This is a lesson about one protein surface and a small protein designed to hold it. The target is a C-terminal domain-containing protein of the IS116/IS110/IS902 transposase family, from an alphaproteobacterium; transposases move segments of DNA from place to place.

Target sequence: MRQQEKNRLADGSEGWQESIRRMIEAFDREIATCEATIRDLVRSRAELRRLEALLRSIPGIGPVAATTLLALMPELGRLSPKQIAALAGLAPFARDSGRFRGQRSILGGRKRVRDALYMGALAAIRHCPRFKTFFQTLRDAGKPFKLALVAVSRKLLVTANAVIRDQIPFHA

The binder is a minibinder of 63 residues, two helices joined by a short loop.

Starting binder sequence: MAKKAYKFAKEQFKIAKDIFKEAKKNGNILDLIIVLYFLRILRRILKIMLEFEKKEEEKKKDK

In silico complex, binder last:
Amino acid sequence: MRQQEKNRLADGSEGWQESIRRMIEAFDREIATCEATIRDLVRSRAELRRLEALLRSIPGIGPVAATTLLALMPELGRLSPKQIAALAGLAPFARDSGRFRGQRSILGGRKRVRDALYMGALAAIRHCPRFKTFFQTLRDAGKPFKLALVAVSRKLLVTANAVIRDQIPFHA
Amino acid sequence: MAKKAYKFAKEQFKIAKDIFKEAKKNGNILDLIIVLYFLRILRRILKIMLEFEKKEEEKKKDK
């Protein structure tokens, strides 16, 4: 009883936490709506649905990674393996001056692609013997773990480029 | 510090919602992904702020 009265009297402090929690909940709802909107757009367009299925045939490439590649790498299937790998690693994006008003400048461009491919590489070396053997060969040659995974990430991107170019699902 | 970060996140949330509406209207998947990651970053900032506010409340209770 007295503790409840003290909490009520300190309501400003608890109100602040509640304000933050309510804001987090608003973000959660908007994030879920955005995710659903992306999913619906991909599913409603037969070409995008087909391209997503092709990308997901690659070990380690899940729905989020596939959608990320389609949205952030429109060049997939249209460039040489060397060009697509260079673009993912080095492509600059246009930047607005200052703050977060320039939403394109905060995307980080191909960094989101690299991050998705790195996570895909971790999955690929666990679930695909060909990628595991490639990874292990680099490790046996003395490459650090992270550098070997970056090499697998590049191979996944080149694979994604070929799958989209040829319109043929991945074959292990 | 927390108050400034909260106000910033609230302002950016309004901007993100406007961008989301335009991207949805145009079927622009690229802009939708941009908004998604932007919202996720801001949410992470708010979660860090919540943990900070919990620690400040614990300090008050220890007095």

The site is mostly helical. One long stretch of the target, from about Ser13 to Val42, offers a greasy stripe: Trp16, Ile20, Met23, Ile24, Phe27, Ile31, Ile38 and Leu41. Acidic residues flank it, among them Asp28, Glu30 and Glu35. A second patch, around Val64 to Leu72, lies beside it, with Arg45 and Arg112 nearby.

The binder's first helix runs along the stripe from Trp16 towards Thr37, and its second helix returns towards Ser13. Nobody has made or tested any binder described here: structures and binding effects alike are computed.

Each round below changes the working design, which is the best so far. A replacement set is carried forward only if its predicted binding is better.

## Round 1: Four positions along both helices

Problem: Take lysine 3 to histidine, phenylalanine 13 to tyrosine, phenylalanine 20 to valine and leucine 50 to valine. On the target, Lys3 touches Trp16; Phe13 covers Met23, Ala26, Phe27 and Glu30; Phe20 meets Thr33, Cys34 and Thr37; Leu50 meets Gln17, Ile20, Arg21 and Ile24. Do these replacements leave predicted binding unchanged?

Solution: Yes, about unchanged, so the working design stays. His3 and Tyr13 keep the old contacts, while Val20 reaches only Cys34 and Val50 only Ile20. The smaller side chains presumably reach less far, yet the prediction shows no clear cost.

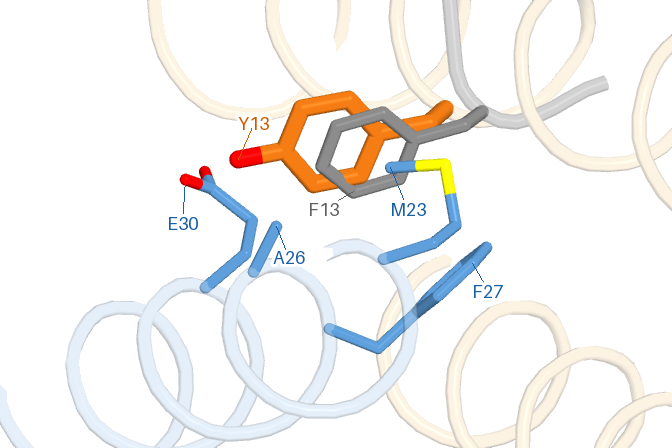
Phenylalanine 13 to tyrosine, with the old side chain in gray, the new one in orange and target residues Met23, Ala26, Phe27 and Glu30 in blue. Each close-up shows one of several predicted models, with close polar atoms joined by dashes; a bond that most other predictions lack is treated as absent in the text.

## Round 2: A ring at position 36

Problem: Now alanine 2 to isoleucine and leucine 36 to phenylalanine. Ala2 has no steady partner; Leu36 lies on the target's Ile31, Cys34 and Glu35. Do the replacements favour predicted binding or disfavour it?

Solution: Neither, it seems, and the working design stays. Ile2 just grazes Ile20, and Phe36 rests on the same three residues as leucine did. With the contacts so little altered, a similar prediction is perhaps no surprise.

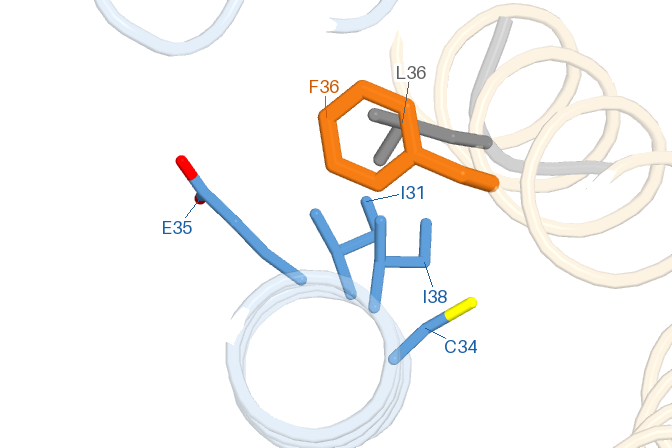
Leucine 36 to phenylalanine, beside target residues Ile31, Cys34, Glu35 and Ile38.

## Round 3: Polarity at position 36, and three more

Problem: Consider phenylalanine 8 to tyrosine, isoleucine 29 to alanine, leucine 36 to asparagine and glutamate 57 to valine. Phe8 touches nothing steadily. Ile29 packs against Leu41, and Leu36 against Ile31, Cys34 and Glu35. Glu57 hydrogen-bonds to Ser13 but sits near the like charge of Glu14. Does this set give better predicted affinity than the working design has?

Solution: No, poorer predicted affinity, and the set is dropped. Asn36 gains a hydrogen bond to Glu35 but loses Ile31. Ala29 has only a light touch on Leu41, Val57 has no hydrogen bond, and Tyr8 still has no partner. Lost greasy contact is a likely cause, though the four cannot be separated.

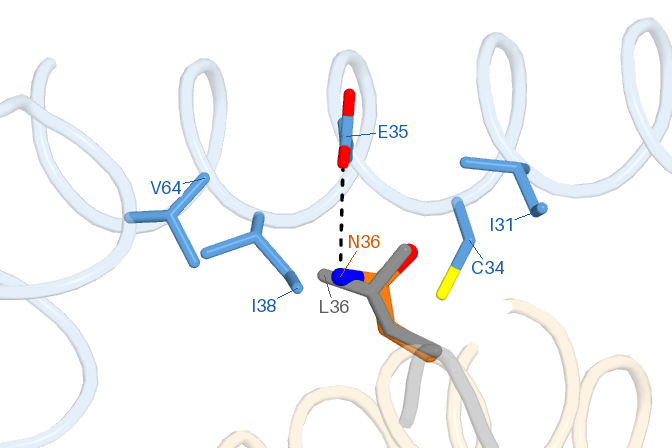
Leucine 36 to asparagine, beside target residues Ile31, Cys34, Glu35, Ile38 and Val64.

## Round 4: Reshaping position 29

Problem: The set is alanine 9 to tyrosine and isoleucine 29 to leucine. Ala9 grazes the target's Phe27; Ile29 packs on Leu41. Can you tell me, please, whether predicted binding gets worse or better?

Solution: Better, most likely, and both replacements join the working design. Leu29 keeps Leu41 and adds Ala71, while Tyr9 still only grazes Phe27. The added greasy contact may help, but the two changes came together and neither can claim the gain.

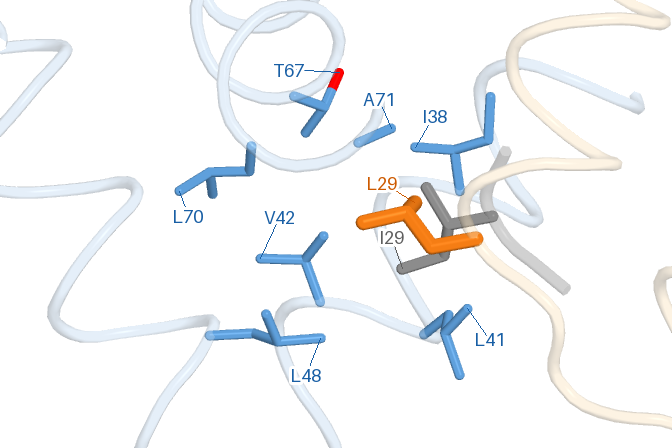
Isoleucine 29 to leucine, beside target residues Ile38, Leu41, Val42, Leu48, Thr67, Leu70 and Ala71.

## Round 5: Removing a hydroxyl

Problem: Try tyrosine 6 to phenylalanine with leucine 50 to alanine. Tyr6 packs on Trp16, Ser19 and Met23 of the target; Leu50 on Gln17, Ile20, Arg21 and Ile24. Do they leave predicted binding unchanged?

Solution: Yes, about unchanged; the working design stands. Phe6 keeps its partners and adds Ile20, whereas Ala50 merely brushes Ile20. The ring at position 6 seems to work without its hydroxyl, at least in this pair.

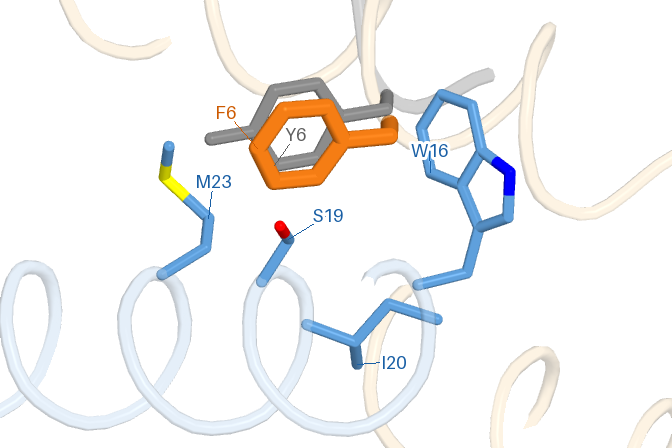
Tyrosine 6 to phenylalanine, beside target residues Trp16, Ser19, Ile20 and Met23.

## Round 6: A larger ring and a lost charge

Problem: Here are tyrosine 37 to tryptophan and arginine 43 to leucine. Tyr37 hydrogen-bonds to Thr68 and packs on it and on Arg112. Arg43 forms a salt bridge with Asp28 and lies over Ile24, Phe27 and Ile31. Is predicted binding favoured or disfavoured?

Solution: Neither, it seems, so nothing is carried forward. Trp37 keeps its hydrogen bond to Thr68 and spreads over Arg112, Asp115 and Ala116. Leu43 keeps the greasy contacts but, being uncharged, has no salt bridge. Gain and loss may offset each other.

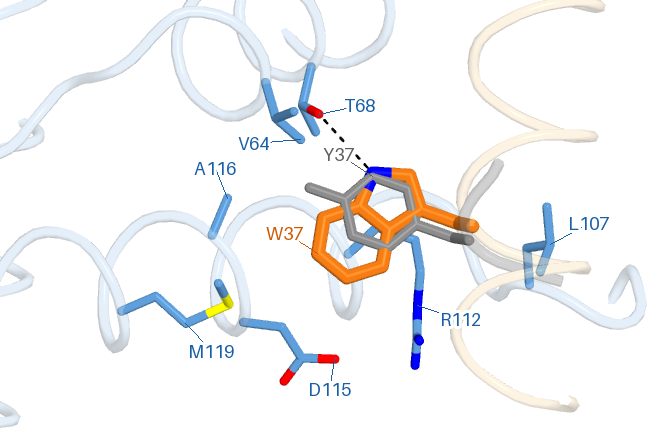
Tyrosine 37 to tryptophan, beside target residues Val64, Thr68, Leu107, Arg112, Asp115, Ala116 and Met119.

## Round 7: A charge at position 29

Problem: Take leucine 29 to glutamate and leucine 50 to methionine. Leu29 packs on the target's Leu41 and Ala71; Leu50 on Gln17, Ile20, Arg21 and Ile24. Does the pair give better predicted affinity than the working design has?

Solution: No, poorer predicted affinity, and the pair is dropped. Glu29 gains a salt bridge with Arg45 but leaves Ala71, and the binder's Ile33 loses Thr67 and Ala71. Met50 keeps all its partners but Gln17. A charge probably suits this greasy spot badly, even with a basic partner nearby.

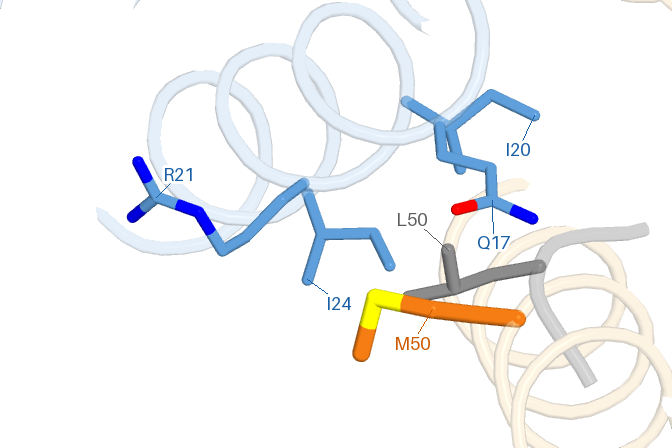
Leucine 50 to methionine, beside target residues Gln17, Ile20, Arg21 and Ile24.

## Round 8: Four changes of size and charge

Problem: The set is alanine 2 to glutamate, tyrosine 9 to leucine, lysine 24 to threonine and leucine 42 to valine. Ala2 packs on Trp16, Tyr9 grazes Phe27, Lys24 meets Thr37, and Leu42 meets Phe27. Can you tell me, please, whether predicted binding gets worse or better?

Solution: Most likely neither, and the working design stays. Thr24 and Val42 keep their partners, Glu2 only skims Trp16, and Leu9 lightly touches Met23 and Phe27. Contacts shift little, which fits the even result.

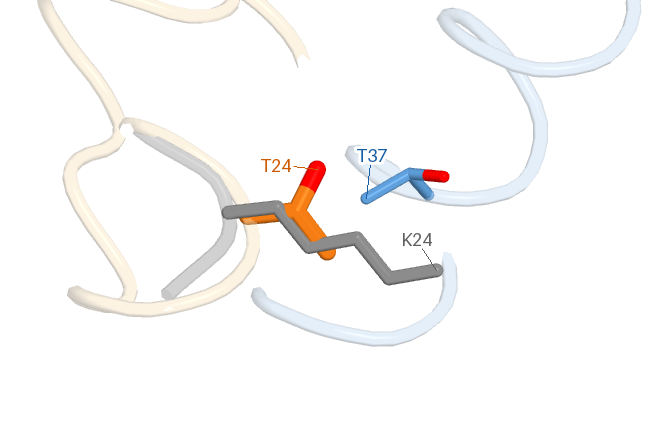
Lysine 24 to threonine, beside target residue Thr37.

## Round 9: Exchanging grease and charge

Problem: Now lysine 47 to leucine and leucine 50 to glutamate. Lys47 lies on the target's Ile24; Leu50 on Gln17, Ile20, Arg21 and Ile24. Do they leave predicted binding unchanged?

Solution: Yes, about unchanged, with nothing carried forward. Leu47 stays on Ile24. Glu50 keeps Ile20 and Ile24 and forms a salt bridge with Arg21, a matching of opposite charges that may repay the lost greasy surface.

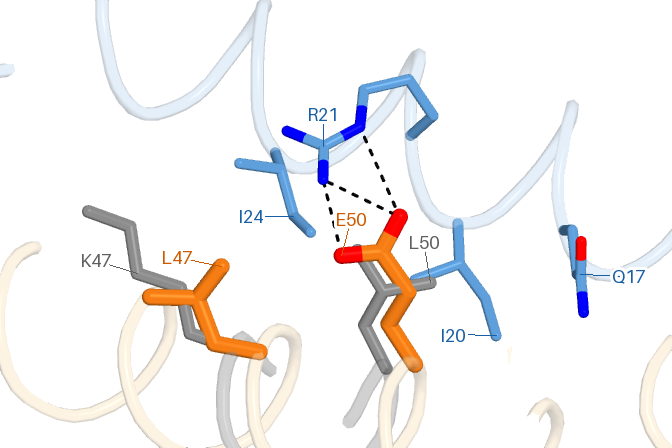
Leucine 50 to glutamate and lysine 47 to leucine, beside target residues Gln17, Ile20, Arg21 and Ile24.

## Round 10: Position 36 again, in new company

Problem: Leucine 36 to phenylalanine returns, now with phenylalanine 13 to leucine. Phe13 packs on Ala26, Phe27 and Glu30; Leu36 on Ile31, Cys34, Glu35 and Ile38. Is predicted binding favoured or disfavoured?

Solution: Favoured, and both enter the working design. Phe36 keeps its partners and adds Val64. Leu13 gives up Ala26, while the binder's Tyr9 now packs firmly on Met23 and Phe27. The smaller Leu13 may make room for Tyr9, but the pair was not tested apart.

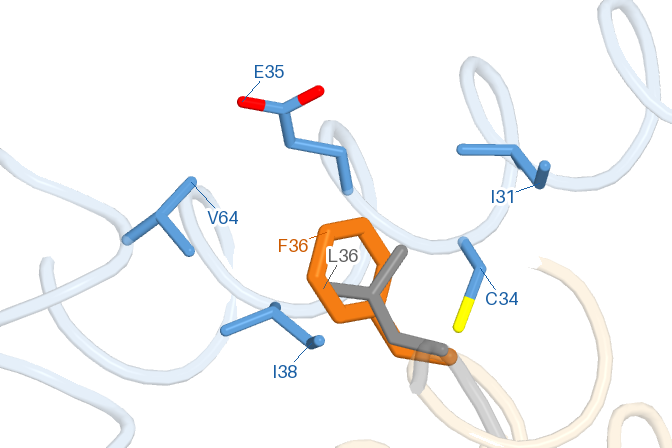
Leucine 36 to phenylalanine, beside target residues Ile31, Cys34, Glu35, Ile38 and Val64.

## Round 11: One basic residue for another

Problem: Try arginine 43 to lysine and leucine 50 to methionine. Arg43 packs on Phe27 and Ile31 and pairs with Asp28; Leu50 packs on Gln17, Ile20 and Ile24. Does the pair give better predicted affinity than the working design has?

Solution: No, about equal predicted affinity, so the working design stays. Lys43 holds the salt bridge and adds Ile24; Met50 keeps Ile20 and Ile24. Lysine carries the same positive charge, which probably explains the kept pairing.

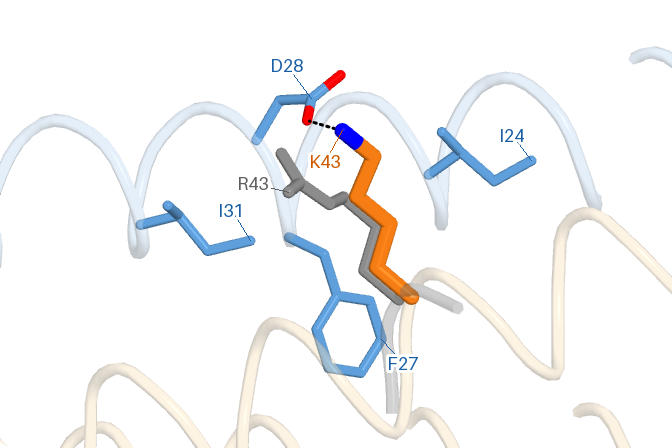
Arginine 43 to lysine, beside target residues Ile24, Phe27, Asp28 and Ile31.

## Round 12: Position 37 without its ring

Problem: Consider tyrosine 37 to isoleucine and arginine 40 to lysine. Tyr37 hydrogen-bonds to Thr68 and packs on Thr68 and Arg112; Arg40 lies on Ile31. Can you tell me, please, whether predicted binding gets worse or better?

Solution: Far worse, most likely, and the pair is rejected. Ile37 touches Leu107 and Arg112 but leaves Thr68, while Lys40 stays on Ile31. Isoleucine's side chain cannot hydrogen-bond, so the lost bond to Thr68 is a reasonable suspect.

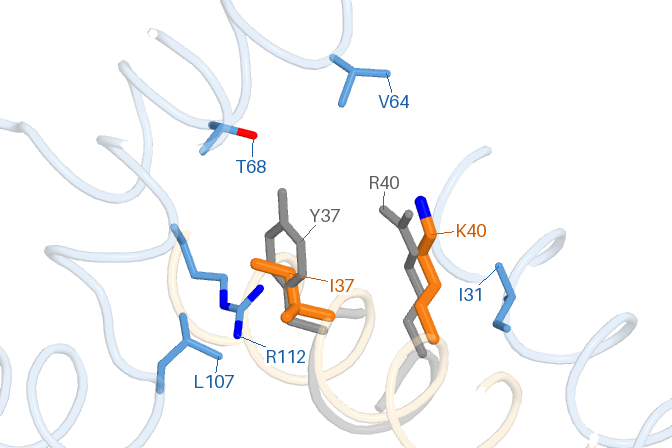
Tyrosine 37 to isoleucine and arginine 40 to lysine, beside target residues Ile31, Val64, Thr68, Leu107 and Arg112.

## Round 13: Trimming the second helix

Problem: The set is isoleucine 33 to valine, arginine 40 to lysine, leucine 46 to alanine and glutamate 53 to aspartate. Ile33 packs on Ile38, Thr67, Ala71 and Leu72; Arg40 on Ile31; Leu46 on Ile20, Met23, Ile24 and Phe27; Glu53 on Trp16 and Gln17. Do these leave predicted binding unchanged?

Solution: No, predicted binding goes up, and all four are carried forward. Val33 keeps Ala71 and Leu72, Lys40 keeps Ile31, Ala46 keeps only Ile24, and Asp53 gains a hydrogen bond to Gln17 but leaves Trp16. Most changes shed contact, so the contacts do not really explain the gain.

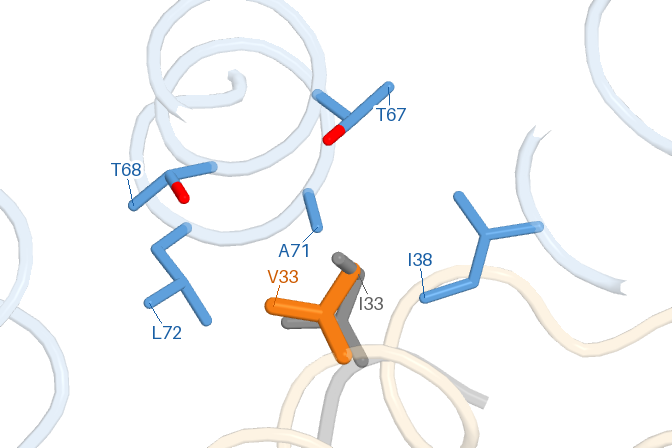
Isoleucine 33 to valine, beside target residues Ile38, Thr67, Thr68, Ala71 and Leu72.

## Round 14: A ring at position 39

Problem: Take phenylalanine 8 to alanine and leucine 39 to phenylalanine. Phe8 has no steady target partner; Leu39 packs on Phe27, Glu30 and Ile31. Is predicted binding favoured or disfavoured?

Solution: Disfavoured, and the working design stays. Phe39 keeps Glu30 and Ile31 but loses Phe27, and the binder's Leu13 loses Glu30. The poorer fit of the new ring may contribute, though Ala8 could matter too.

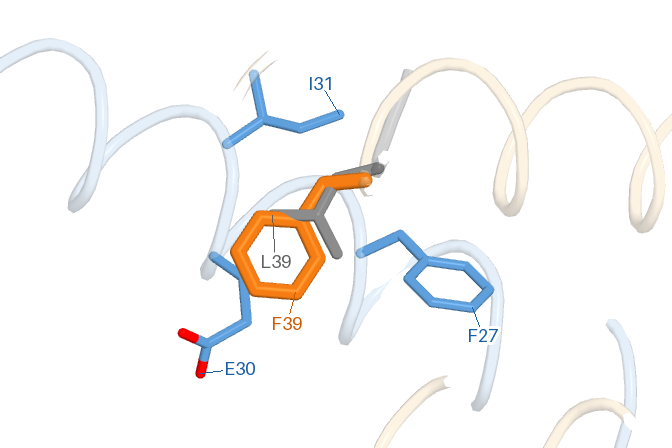
Leucine 39 to phenylalanine, beside target residues Phe27, Glu30 and Ile31.

## Round 15: Two larger rings

Problem: Now leucine 32 to phenylalanine and leucine 42 to tyrosine. Leu32 packs on Thr37 and Ile38, Leu42 on Phe27. Does the pair give better predicted affinity than the working design has?

Solution: No, poorer predicted affinity; neither is kept. Yet Phe32 retains its partners and adds Leu41, and Tyr42 stays on Phe27. The contacts do not explain the drop; crowding by the bulkier side chains is only a possibility.

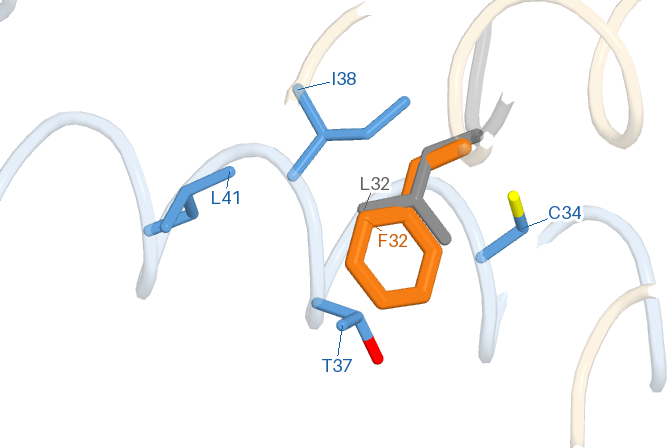
Leucine 32 to phenylalanine, beside target residues Cys34, Thr37, Ile38 and Leu41.

## Round 16: Taking the ring from position 36

Problem: The set is tyrosine 9 to phenylalanine, phenylalanine 36 to isoleucine, arginine 43 to lysine and glutamate 57 to methionine. Tyr9 packs on Met23 and Phe27; Phe36 on Ile31, Glu35, Ile38 and Val64; Arg43 on Phe27 and Ile31, with a salt bridge to Asp28. Glu57 hydrogen-bonds to Ser13 but sits near acidic Asp11 and Glu14. Can you tell me, please, whether predicted binding gets worse or better?

Solution: Far worse, most likely, and the set is rejected. Ile36 holds only Cys34 and Glu35, and Met57 moves to Arg8, without the hydrogen bond. Phe9 adds Ile20, and Lys43 keeps its salt bridge. The smaller Ile36's lost greasy contact is a plausible cause, but not an isolated one.

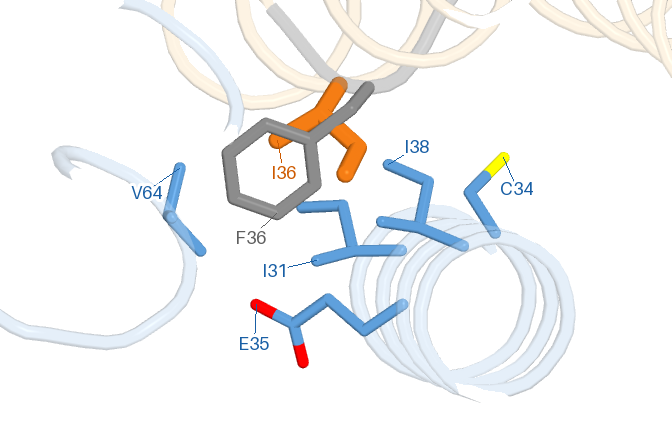
Phenylalanine 36 to isoleucine, beside target residues Ile31, Cys34, Glu35, Ile38 and Val64.

## Round 17: Two side chains cut back

Problem: Try phenylalanine 38 to alanine and leucine 42 to glycine. Phe38 has no steady target partner; Leu42 packs on Phe27. Do they leave predicted binding unchanged?

Solution: Yes, about unchanged, and the working design stays. Ala38 still has no partner, and Gly42 only skims Phe27. Glycine has no side chain to pack, so Leu42's contact perhaps adds little here.

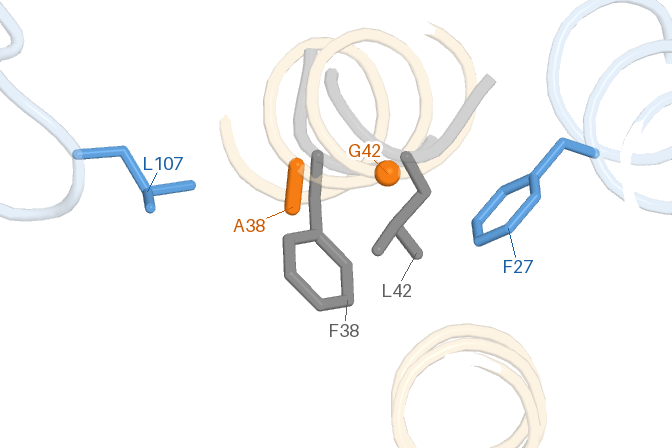
Leucine 42 to glycine and phenylalanine 38 to alanine, beside target residues Phe27 and Leu107.

## Round 18: Position 39 again, with a new partner

Problem: Leucine 39 to phenylalanine returns, this time with aspartate 18 to alanine. Asp18 has no steady target partner; Leu39 packs on Phe27, Glu30 and Ile31. Is predicted binding favoured or disfavoured?

Solution: Neither, it seems, and nothing is carried forward. Phe39 again loses Phe27, but the binder's Lys17 now forms a salt bridge with Glu30. Removing the nearby negative charge of Asp18 may free Lys17 for that pairing.

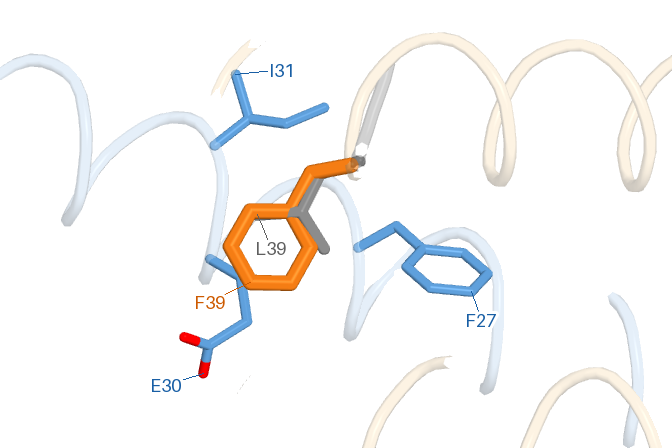
Leucine 39 to phenylalanine, beside target residues Phe27, Glu30 and Ile31.

## Round 19: New polar partners

Problem: Take phenylalanine 20 to histidine and lysine 61 to arginine. Phe20 packs on Thr33, Cys34 and Thr37; Lys61 grazes Glu14. Does the pair give better predicted affinity than the working design has?

Solution: No, about equal predicted affinity, so the working design stands. His20 keeps its packing and adds hydrogen bonds to Glu30 and Thr37, and Arg61 forms a salt bridge with Glu14. Polar bonds at an exposed edge often gain little, since water competes for them.

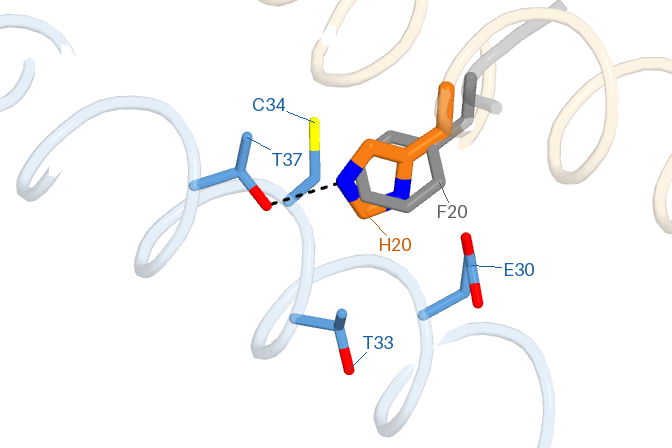
Phenylalanine 20 to histidine, beside target residues Glu30, Thr33, Cys34 and Thr37.

## What this target wants from a binder

The best design overall is the one that emerged from round 13, and its predicted binding is far better than the starting binder's.

Final binder sequence: MAKKAYKFYKEQLKIAKDIFKEAKKNGNLLDLVIVFYFLKILRRIAKIMLEFDKKEEEKKKDK

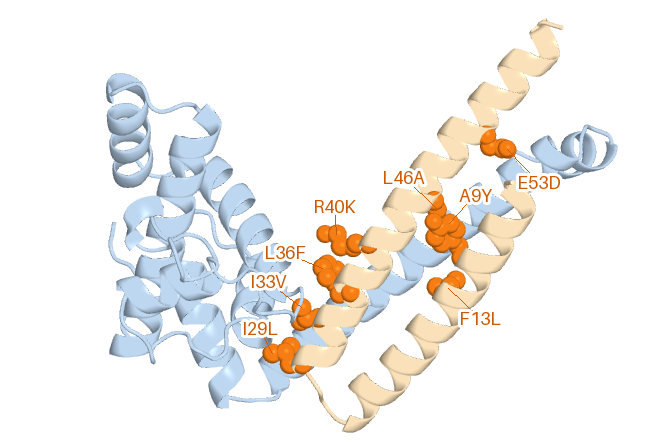
The whole final complex, with the target in pale blue, the binder in pale orange and the side chains that differ from the start as orange spheres.

The predictions favor a greasy second helix against the groove between the target's long helix and its second patch. Position 29 wants leucine, facing Leu41, Leu48 and Ala71; sets with alanine or glutamate there fared worse. Position 36 suits phenylalanine, spanning Ile31, Ile38 and Val64, though its benefit appeared only alongside Leu13; sets with asparagine or isoleucine fared worse. Position 37 wants an aromatic ring that can hydrogen-bond to Thr68: tryptophan held level, while the set with isoleucine fell far.

On the first helix, Tyr6, Tyr9 and Leu13 cover Trp16, Met23 and Phe27. Phenylalanine does as well at position 6, and position 9 tolerates leucine.

Some positions are forgiving. Position 50 accepts small, greasy or acidic side chains with little predicted change, and position 43 accepts lysine or leucine in some sets. Small side chains also fit the best design at positions 33 and 46, so more contact is not always better.

Three cautions remain. Avoid charge at position 29, be wary of extra bulk at positions 32 and 42, where the one set tried did worse, and keep Glu57, since both sets that removed it did worse. Most replacements were tried in company, so treat these lessons as leads for single-change tests.